The target was a prokaryotic-type class I peptide chain release factors domain-containing protein from Rhabditida.

Target sequence: MITTKQKLKDYVFLEIRNEDCEQKFISGWGPGGQKVNTAQNAVMLRHLPTGIVLKVHESRLLSKNVEIAFERMKFAVDRHFNGDYCYEEQFKRMEKERETRNKLKRQKHREMKQQLQSEDATDTVLKS

Starting nanobody, numbered sequentially along the chain: QVQLQESGGGLVQAGGSLRLSCAASGFTSSITIMGWYRQAPGKEREFVAAINRPDSTNYADSVKGRFTISRDNAKNTVYLQMNSLKPEDTAVYYCAAITRLGGRFERYWGQGTQVTVSS

Predicted starting complex, target first:
């Protein structure tokens, strides 16, 4: 069985180039918040052609947050241009279709098992 | 044949103005973004301005308030009005277009037009 990721392996994203982006390194977030964490390791990434802005502070490592920001920007720009046909929406639809198919398969197996159990009960009564 | 043709570059004194034009021809797919980049000698190419579909504009911080991008949809042409020019604006200005066809993105570049701002 081919997974949803394998069905989408040939999907092509728009490359997010450094020349298209502006990066700002900022400290903390939230009002009055985490002054104890004042290092500038949060990333604000702006994709200039589209105007999309992301803010990432998921790691204590700035380099990791930059990596995450570019990865997320790839998906955000993809959605901006492709809408309902972007990677994430196609993935979601394919997962929903797979789940529906699996539910029907499980329902058929339950119905078949119930029929066999009813036939066994009938055979037992007839022997007696 | 896909082509982007820039015009309007030249020499201008600091404080002056120039208007760049970029005419797009031969495109069979939808042009999603048109914009301008620039490259000064010894520097990496940098973003200047873009106009999206629908008409929505974005600018590099270094040019905000001085440059205005606009579009003539009937002529399939984008313009860059450059006011209050500074010597640091000296560069080759490239028109760029991003198209989308069947989920594939293509980026196209013009040949560039020289802008020189003297002090």
């Amino acid at each position: 069985m081919i997974t949803t990721k394998q069905k989408l392996k040939d999907y092509v994203f728009l490359e997010i180039r450094n020349e298209d982006c502006e990066q700002k390194f900022i400290s903390g977030w939230g009002p009055g918040g985490q002054k104890v964490n004042t290092a500038q390791n949060a990333v604000m990434l702006r994709h200039l052609p589209t105007g999309i802005v992301l803010k990432v502070h998921e790691s204590r490592l700035l380099s990791k947050n930059v990596e995450i920001a570019f990865e997320r920007m790839k998906f955000a720009v993809d959605r901006h241009f492709n809408g309902d046909y972007c990677y994430e929406e196609q993935f979601k639809r394919m997962e929903k279709e797979r789940e529906t198919r699996n539910k029907l398969k499980r329902q058929k197996h339950r119905e078949m098992k119930q029929q066999l159990q009813s036939e066994d009960a009938t055979d037992t009564v007839l022997k007696s | 044949q896909v082509q982007l043709q820039e015009s309007g570059g030249g020499l201008v004194q600091a404080g002056g103005s120039l208007r760049l034009s970029c005419a797009a021809s031969g495109f069979t797919s939808s042009i999603t973004i048109m914009g301008w980049y620039r490259q000064a000698p010894g520097k990496e190419r940098e973003f200047v301005a873009a106009i999206n579909r629908p008409d929505s504009t974005n600018y590099a911080d270094s040019v905000k308030g001085r440059f205005t991008i606009s579009r003539d949809n009937a002529k399939n042409t984008v313009y860059l009005q450059m006011n209050s020019l500074k010597p640091e604006d000296t560069a080759v200005y490239y028109c760029a277009a991003i198209t989308r066809l069947g989920g594939r993105f293509e980026r196209y570049w013009g040949q560039g037009t020289q802008v020189t701002v003297s002090s």

All structures and binding outcomes here were computational predictions, and none was measured.

With the starting nanobody as the template, predicted binding was worse after mutating tyrosine 59 to isoleucine. This CDR2 tyrosine had only grazed target Leu48, so its contacts did not explain why the variant could not be placed reliably.

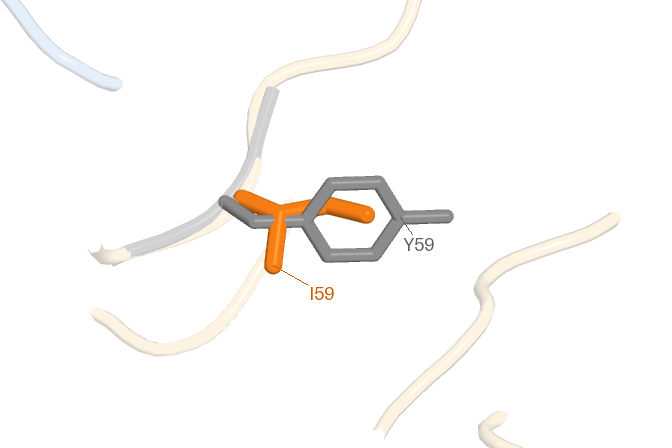
Tyrosine 59 (gray) to isoleucine (orange) on the template's pose, with no target residue (blue in other close-ups) near enough to draw. These views use one predicted model apiece and draw its polar contacts as dashes; the description keeps to bonds found in a majority of the models.

Arginine 107 to glutamine, in CDR3, was computed to be unfavorable. The arginine had formed a salt bridge with target Asp20, despite lying near the positive target Arg17. Neutral glutamine could not form that bridge, and its binding mode was uncertain.

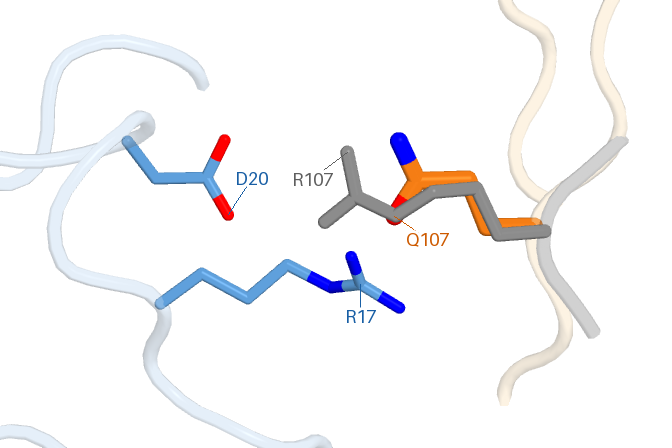
Arginine 107 to glutamine on the template's pose, with target Arg17 and Asp20.

The arginine 107 to histidine variant also underperformed the template in predicted binding, and gave no dependable complex. Shorter and mostly uncharged, histidine was probably a poor partner for target Asp20.

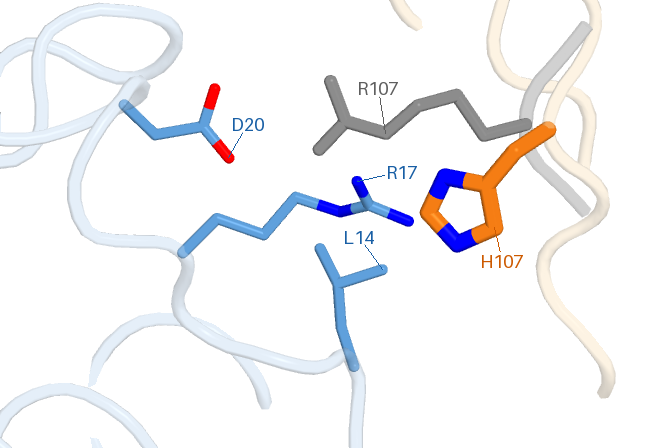
Arginine 107 to histidine on the template's pose, with target Leu14, Arg17 and Asp20.

Modelled binding after mutating asparagine 58 to valine was worse than the template's. This CDR2 asparagine had hydrogen-bonded to the backbone of target Pro49. Valine's side chain had no polar group to do so, which may explain why the variant found no clear placement.

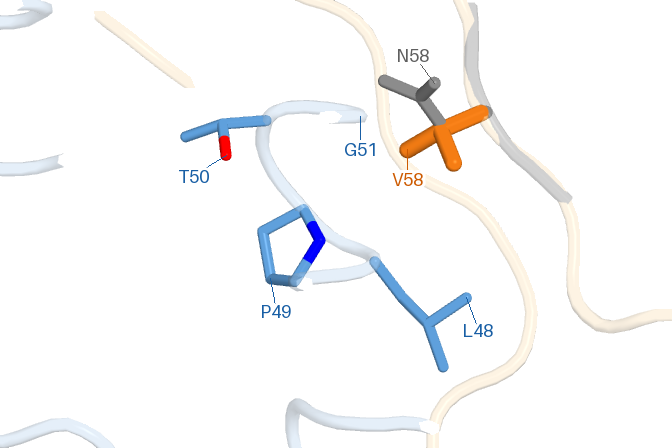
Asparagine 58 to valine on the template's pose, with target Leu48 through Gly51.

For isoleucine 33 to alanine, in CDR1, the prediction was unfavorable. Isoleucine had rested against target Phe81, and a lone methyl group probably covered too little of that ring. The variant's own contacts remained unresolved.

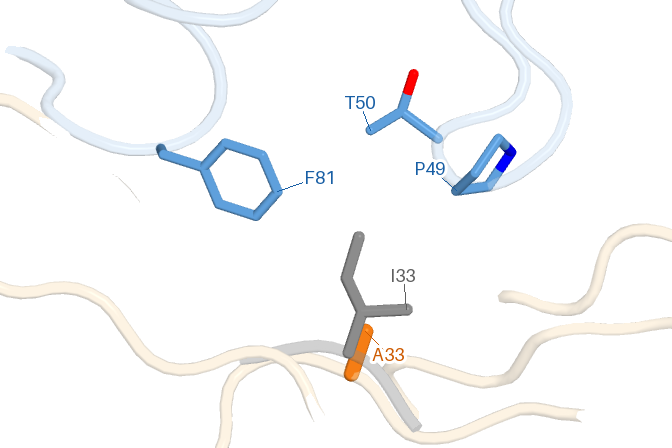
Isoleucine 33 to alanine on the template's pose, with target Pro49, Thr50 and Phe81.

The threonine 32 to leucine variant outperformed the template in predicted binding and replaced it. Both residues lay against target Phe81 from CDR1, but the larger, nonpolar leucine plausibly suited the ring better. Elsewhere, binder Phe105 gained contact with target Phe13, and binder Lys64 no longer sat near the like-charged target Arg46.

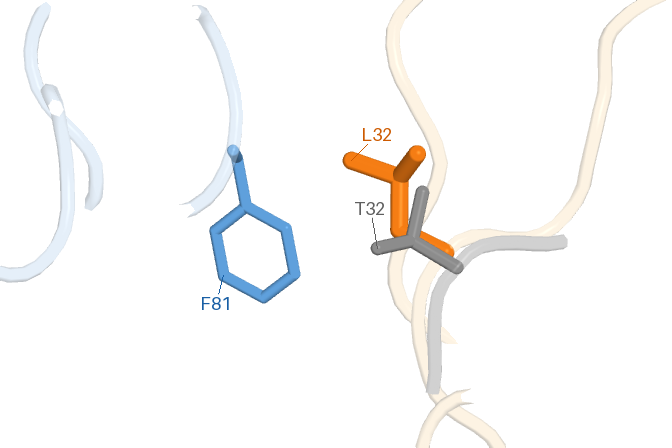
Threonine 32 to leucine, with target Phe81.

Expected binding after mutating isoleucine 33 to proline was far worse than that of the new template. Isoleucine had touched both target Pro49 and Phe81, whereas proline yielded no credible complex. As with alanine, lost nonpolar contact was a likely cause, and proline may also have distorted CDR1.

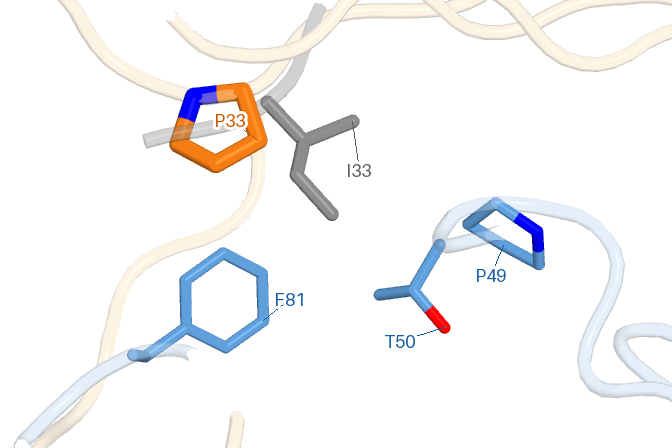
Isoleucine 33 to proline on the template's pose, with target Pro49, Thr50 and Phe81.

Alanine 50 to valine, in CDR2, was predicted to be strongly unfavorable. Alanine's methyl group had sat against target Pro49, perhaps leaving no room for a branched side chain. The variant could not be positioned with confidence.

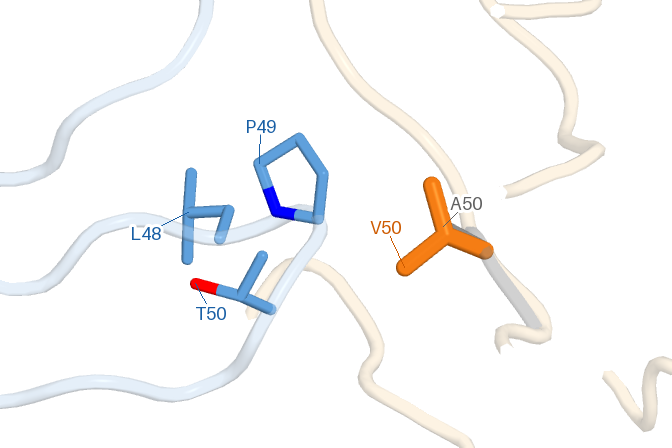
Alanine 50 to valine on the template's pose, with target Leu48, Pro49 and Thr50.

The arginine 107 to asparagine variant fell far short of the template in computed binding. Arginine had lain along target Arg17 while pairing with target Asp20. A short, neutral amide probably replaced neither interaction, although no reliable structure emerged to show this.

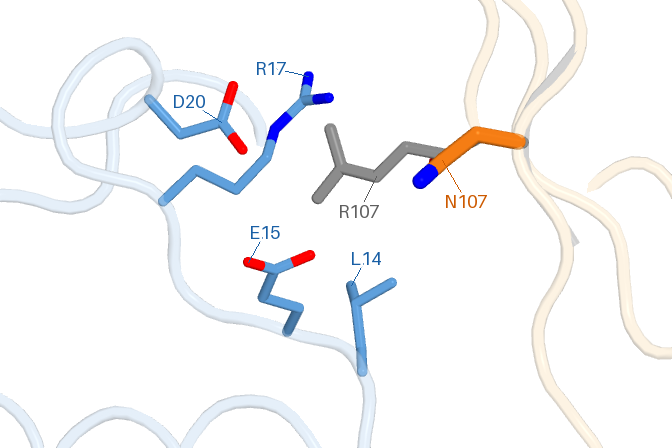
Arginine 107 to asparagine on the template's pose, with target Leu14, Glu15, Arg17 and Asp20.

Predicted binding after mutating tyrosine 59 to glutamate was on par with the template's, and tyrosine was kept. It had only brushed target Arg46, and glutamate made no lasting contact. This suggested a peripheral position and left the isoleucine result unexplained.

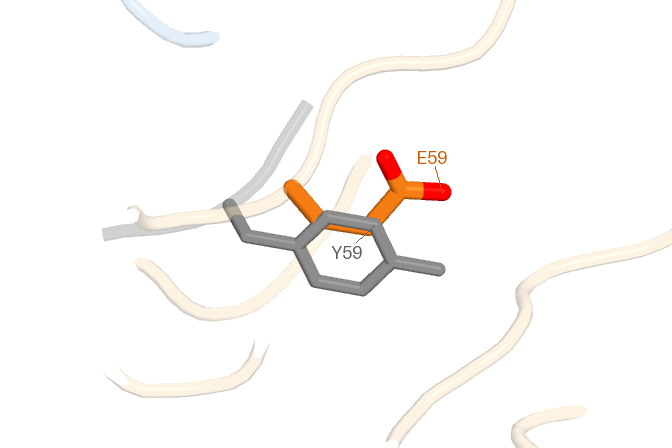
Tyrosine 59 to glutamate, with no target residue near enough to draw.

Proline 54 to aspartate was computed to be favorable and joined Leu32 in the template. Neither residue made steady contact with the target, but nearby binder Asn52 gained a hydrogen bond to target His80. The benefit was probably indirect, perhaps because removing proline let CDR2 settle differently.

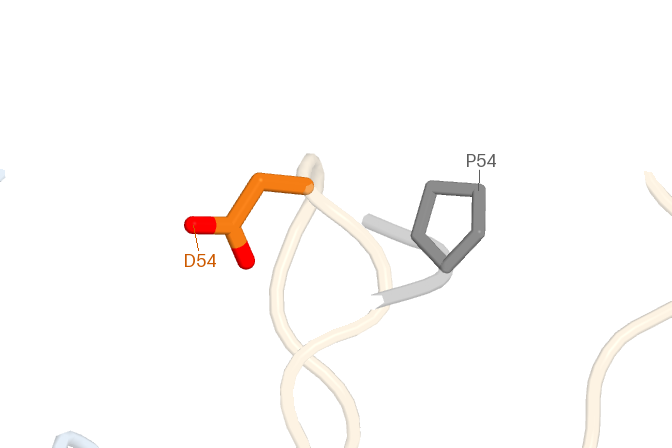
Proline 54 to aspartate, with the earlier binder laid onto the new pose and no target residue near enough to draw.

The asparagine 58 to isoleucine variant greatly underperformed this template in modelled binding. Asparagine had both touched target Pro49 and bonded to its backbone, while isoleucine left the binding mode in doubt. Together with valine, it suggested that a branched hydrocarbon could not stand in for the amide.

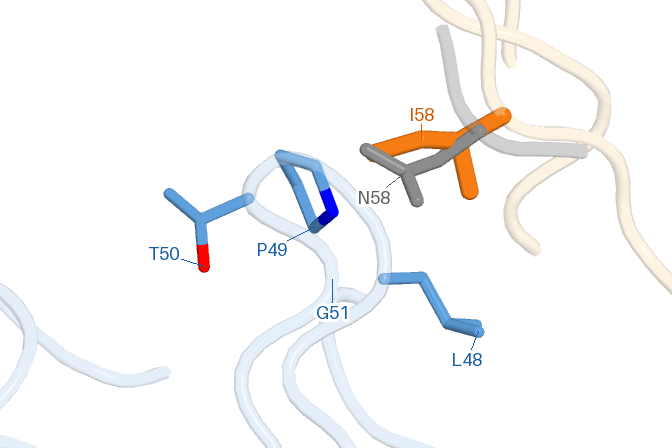
Asparagine 58 to isoleucine, with target Leu48 through Gly51.

Binding after mutating asparagine 52 to histidine, in CDR2, was predicted to be worse than the template's. Histidine kept a hydrogen bond to target His80 and also leaned against it, and binder Asp61 gained a salt bridge with target Arg46. However, the bond from position 52 to the backbone of target Pro49 disappeared, a loss that apparently outweighed those gains.

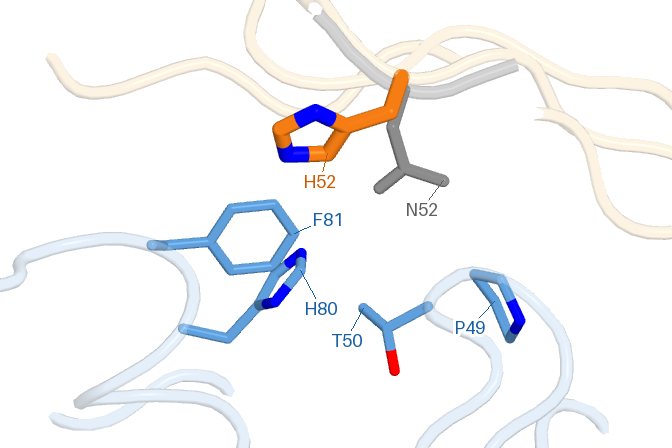
Asparagine 52 to histidine, with target Pro49, Thr50, His80 and Phe81.

For asparagine 52 to tyrosine, the prediction was strongly unfavorable, with no trustworthy complex. The bulky ring probably could not fit where asparagine had linked the backbone of target Pro49 with target His80.

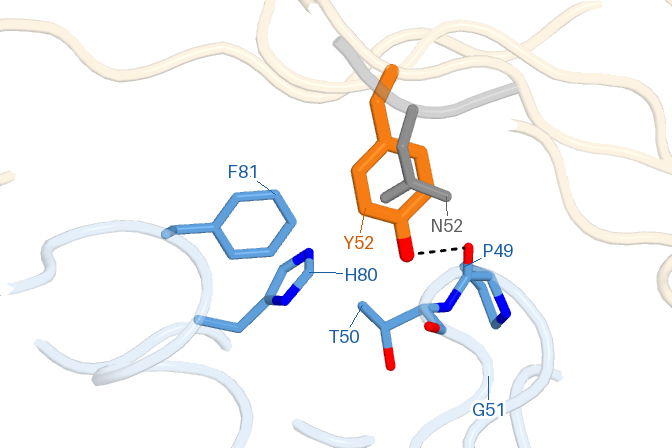
Asparagine 52 to tyrosine, with target Pro49, Thr50, Gly51, His80 and Phe81.

The alanine 50 to methionine variant trailed the template in predicted binding. Methionine still touched target Pro49, and binder Asn58, Asp61 and Phe105 gained contacts with target Thr50, Arg46 and Val12, respectively. However, binder Ile33 lost touch with target Pro49, and binder Asn52 lost both its hydrogen bonds to the target. Flexible methionine seemed easier to accommodate than valine, but at its neighbors' expense.

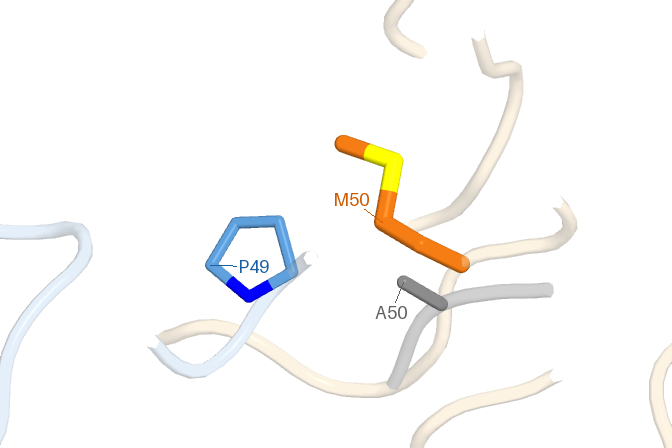
Alanine 50 to methionine, with target Pro49.

Computed binding after mutating arginine 107 to glutamine, now alongside Leu32 and Asp54, was on par with the template's. Glutamine gave up the salt bridge with target Asp20 and only skimmed target Arg17. Since the same mutation had hurt the starting nanobody, the bridge's value apparently depended on the rest of the binder. Arginine was kept.

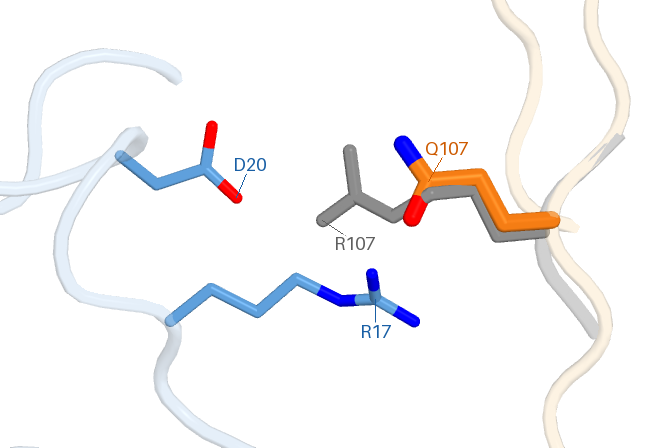
Arginine 107 to glutamine, with target Arg17 and Asp20.

Arginine 100 to leucine, in CDR3, was predicted to be neutral and was not carried forward. Arginine had touched and hydrogen-bonded to target Asn82, whereas leucine scarcely reached target Phe81 and Asn82. Binder Asn52 also lost its bond to target His80, so neither hydrogen bond appeared essential.

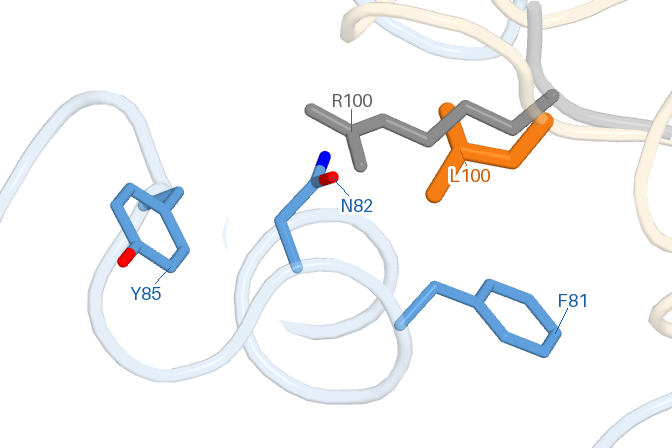
Arginine 100 to leucine, with target Phe81, Asn82 and Tyr85.

The arginine 100 to phenylalanine variant outperformed the template in predicted binding and was adopted. The ring gave up the hydrogen bond to target Asn82 but stayed against that residue and also reached target Tyr11. Binder Gly103 and Phe105 gained backbone-to-backbone hydrogen bonds with target Val12, which binder Arg104 now touched as well. Because leucine had brought no such gain, the aromatic ring probably helped seat CDR3 along this target loop.

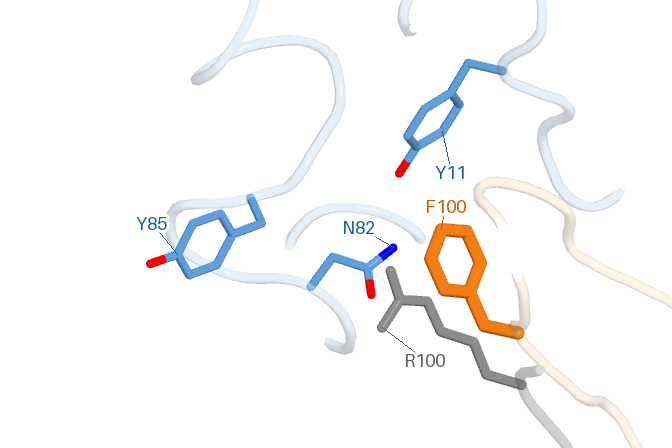
Arginine 100 to phenylalanine, with target Tyr11, Asn82 and Tyr85.

The best design combined threonine 32 to leucine, proline 54 to aspartate and arginine 100 to phenylalanine. Its predicted binding was far better than the starting nanobody's, with moderate confidence in the modelled interface.

Final sequence: QVQLQESGGGLVQAGGSLRLSCAASGFTSSILIMGWYRQAPGKEREFVAAINRDDSTNYADSVKGRFTISRDNAKNTVYLQMNSLKPEDTAVYYCAAITFLGGRFERYWGQGTQVTVSS

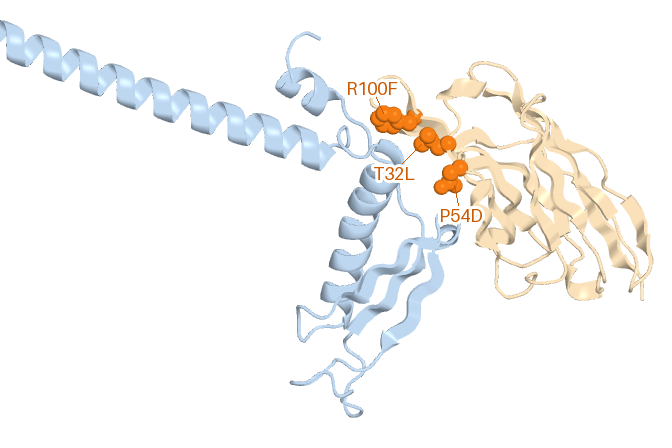
The final complex, with the target pale blue, the binder pale orange and the side chains of binder Leu32, Asp54 and Phe100 as orange spheres.

Overall, the predictions favored a binder that covered the target's nonpolar side chains and hydrogen-bonded to its loop backbones. On the target's helical Phe81, they favored sizable hydrophobic residues, supplied by binder Leu32, Ile33 and Phe105. Along the target loop from Tyr11 to Leu14, the preferred arrangement was an aromatic ring at binder position 100, nonpolar contact from binder Ile98 and Phe105, and CDR3 backbone paired with target Val12.

Around target Pro49, which binder Phe47 also covered, the predictions favored a small alanine at binder position 50 and backbone-bonding asparagines at 52 and 58. Aspartate was preferred to proline at binder position 54, despite making no steady contact. Target Glu19 and Asp20 were met by binder Arg107 and by framework Tyr37 and Arg45, the last two never varied. Arginine was the safest choice at 107, although glutamine matched it in one template. The binder changes to avoid, on these predictions, were larger side chains at 50, rings at 52, branched hydrocarbons at 58, alanine or proline at 33, histidine or asparagine at 107, and isoleucine at 59.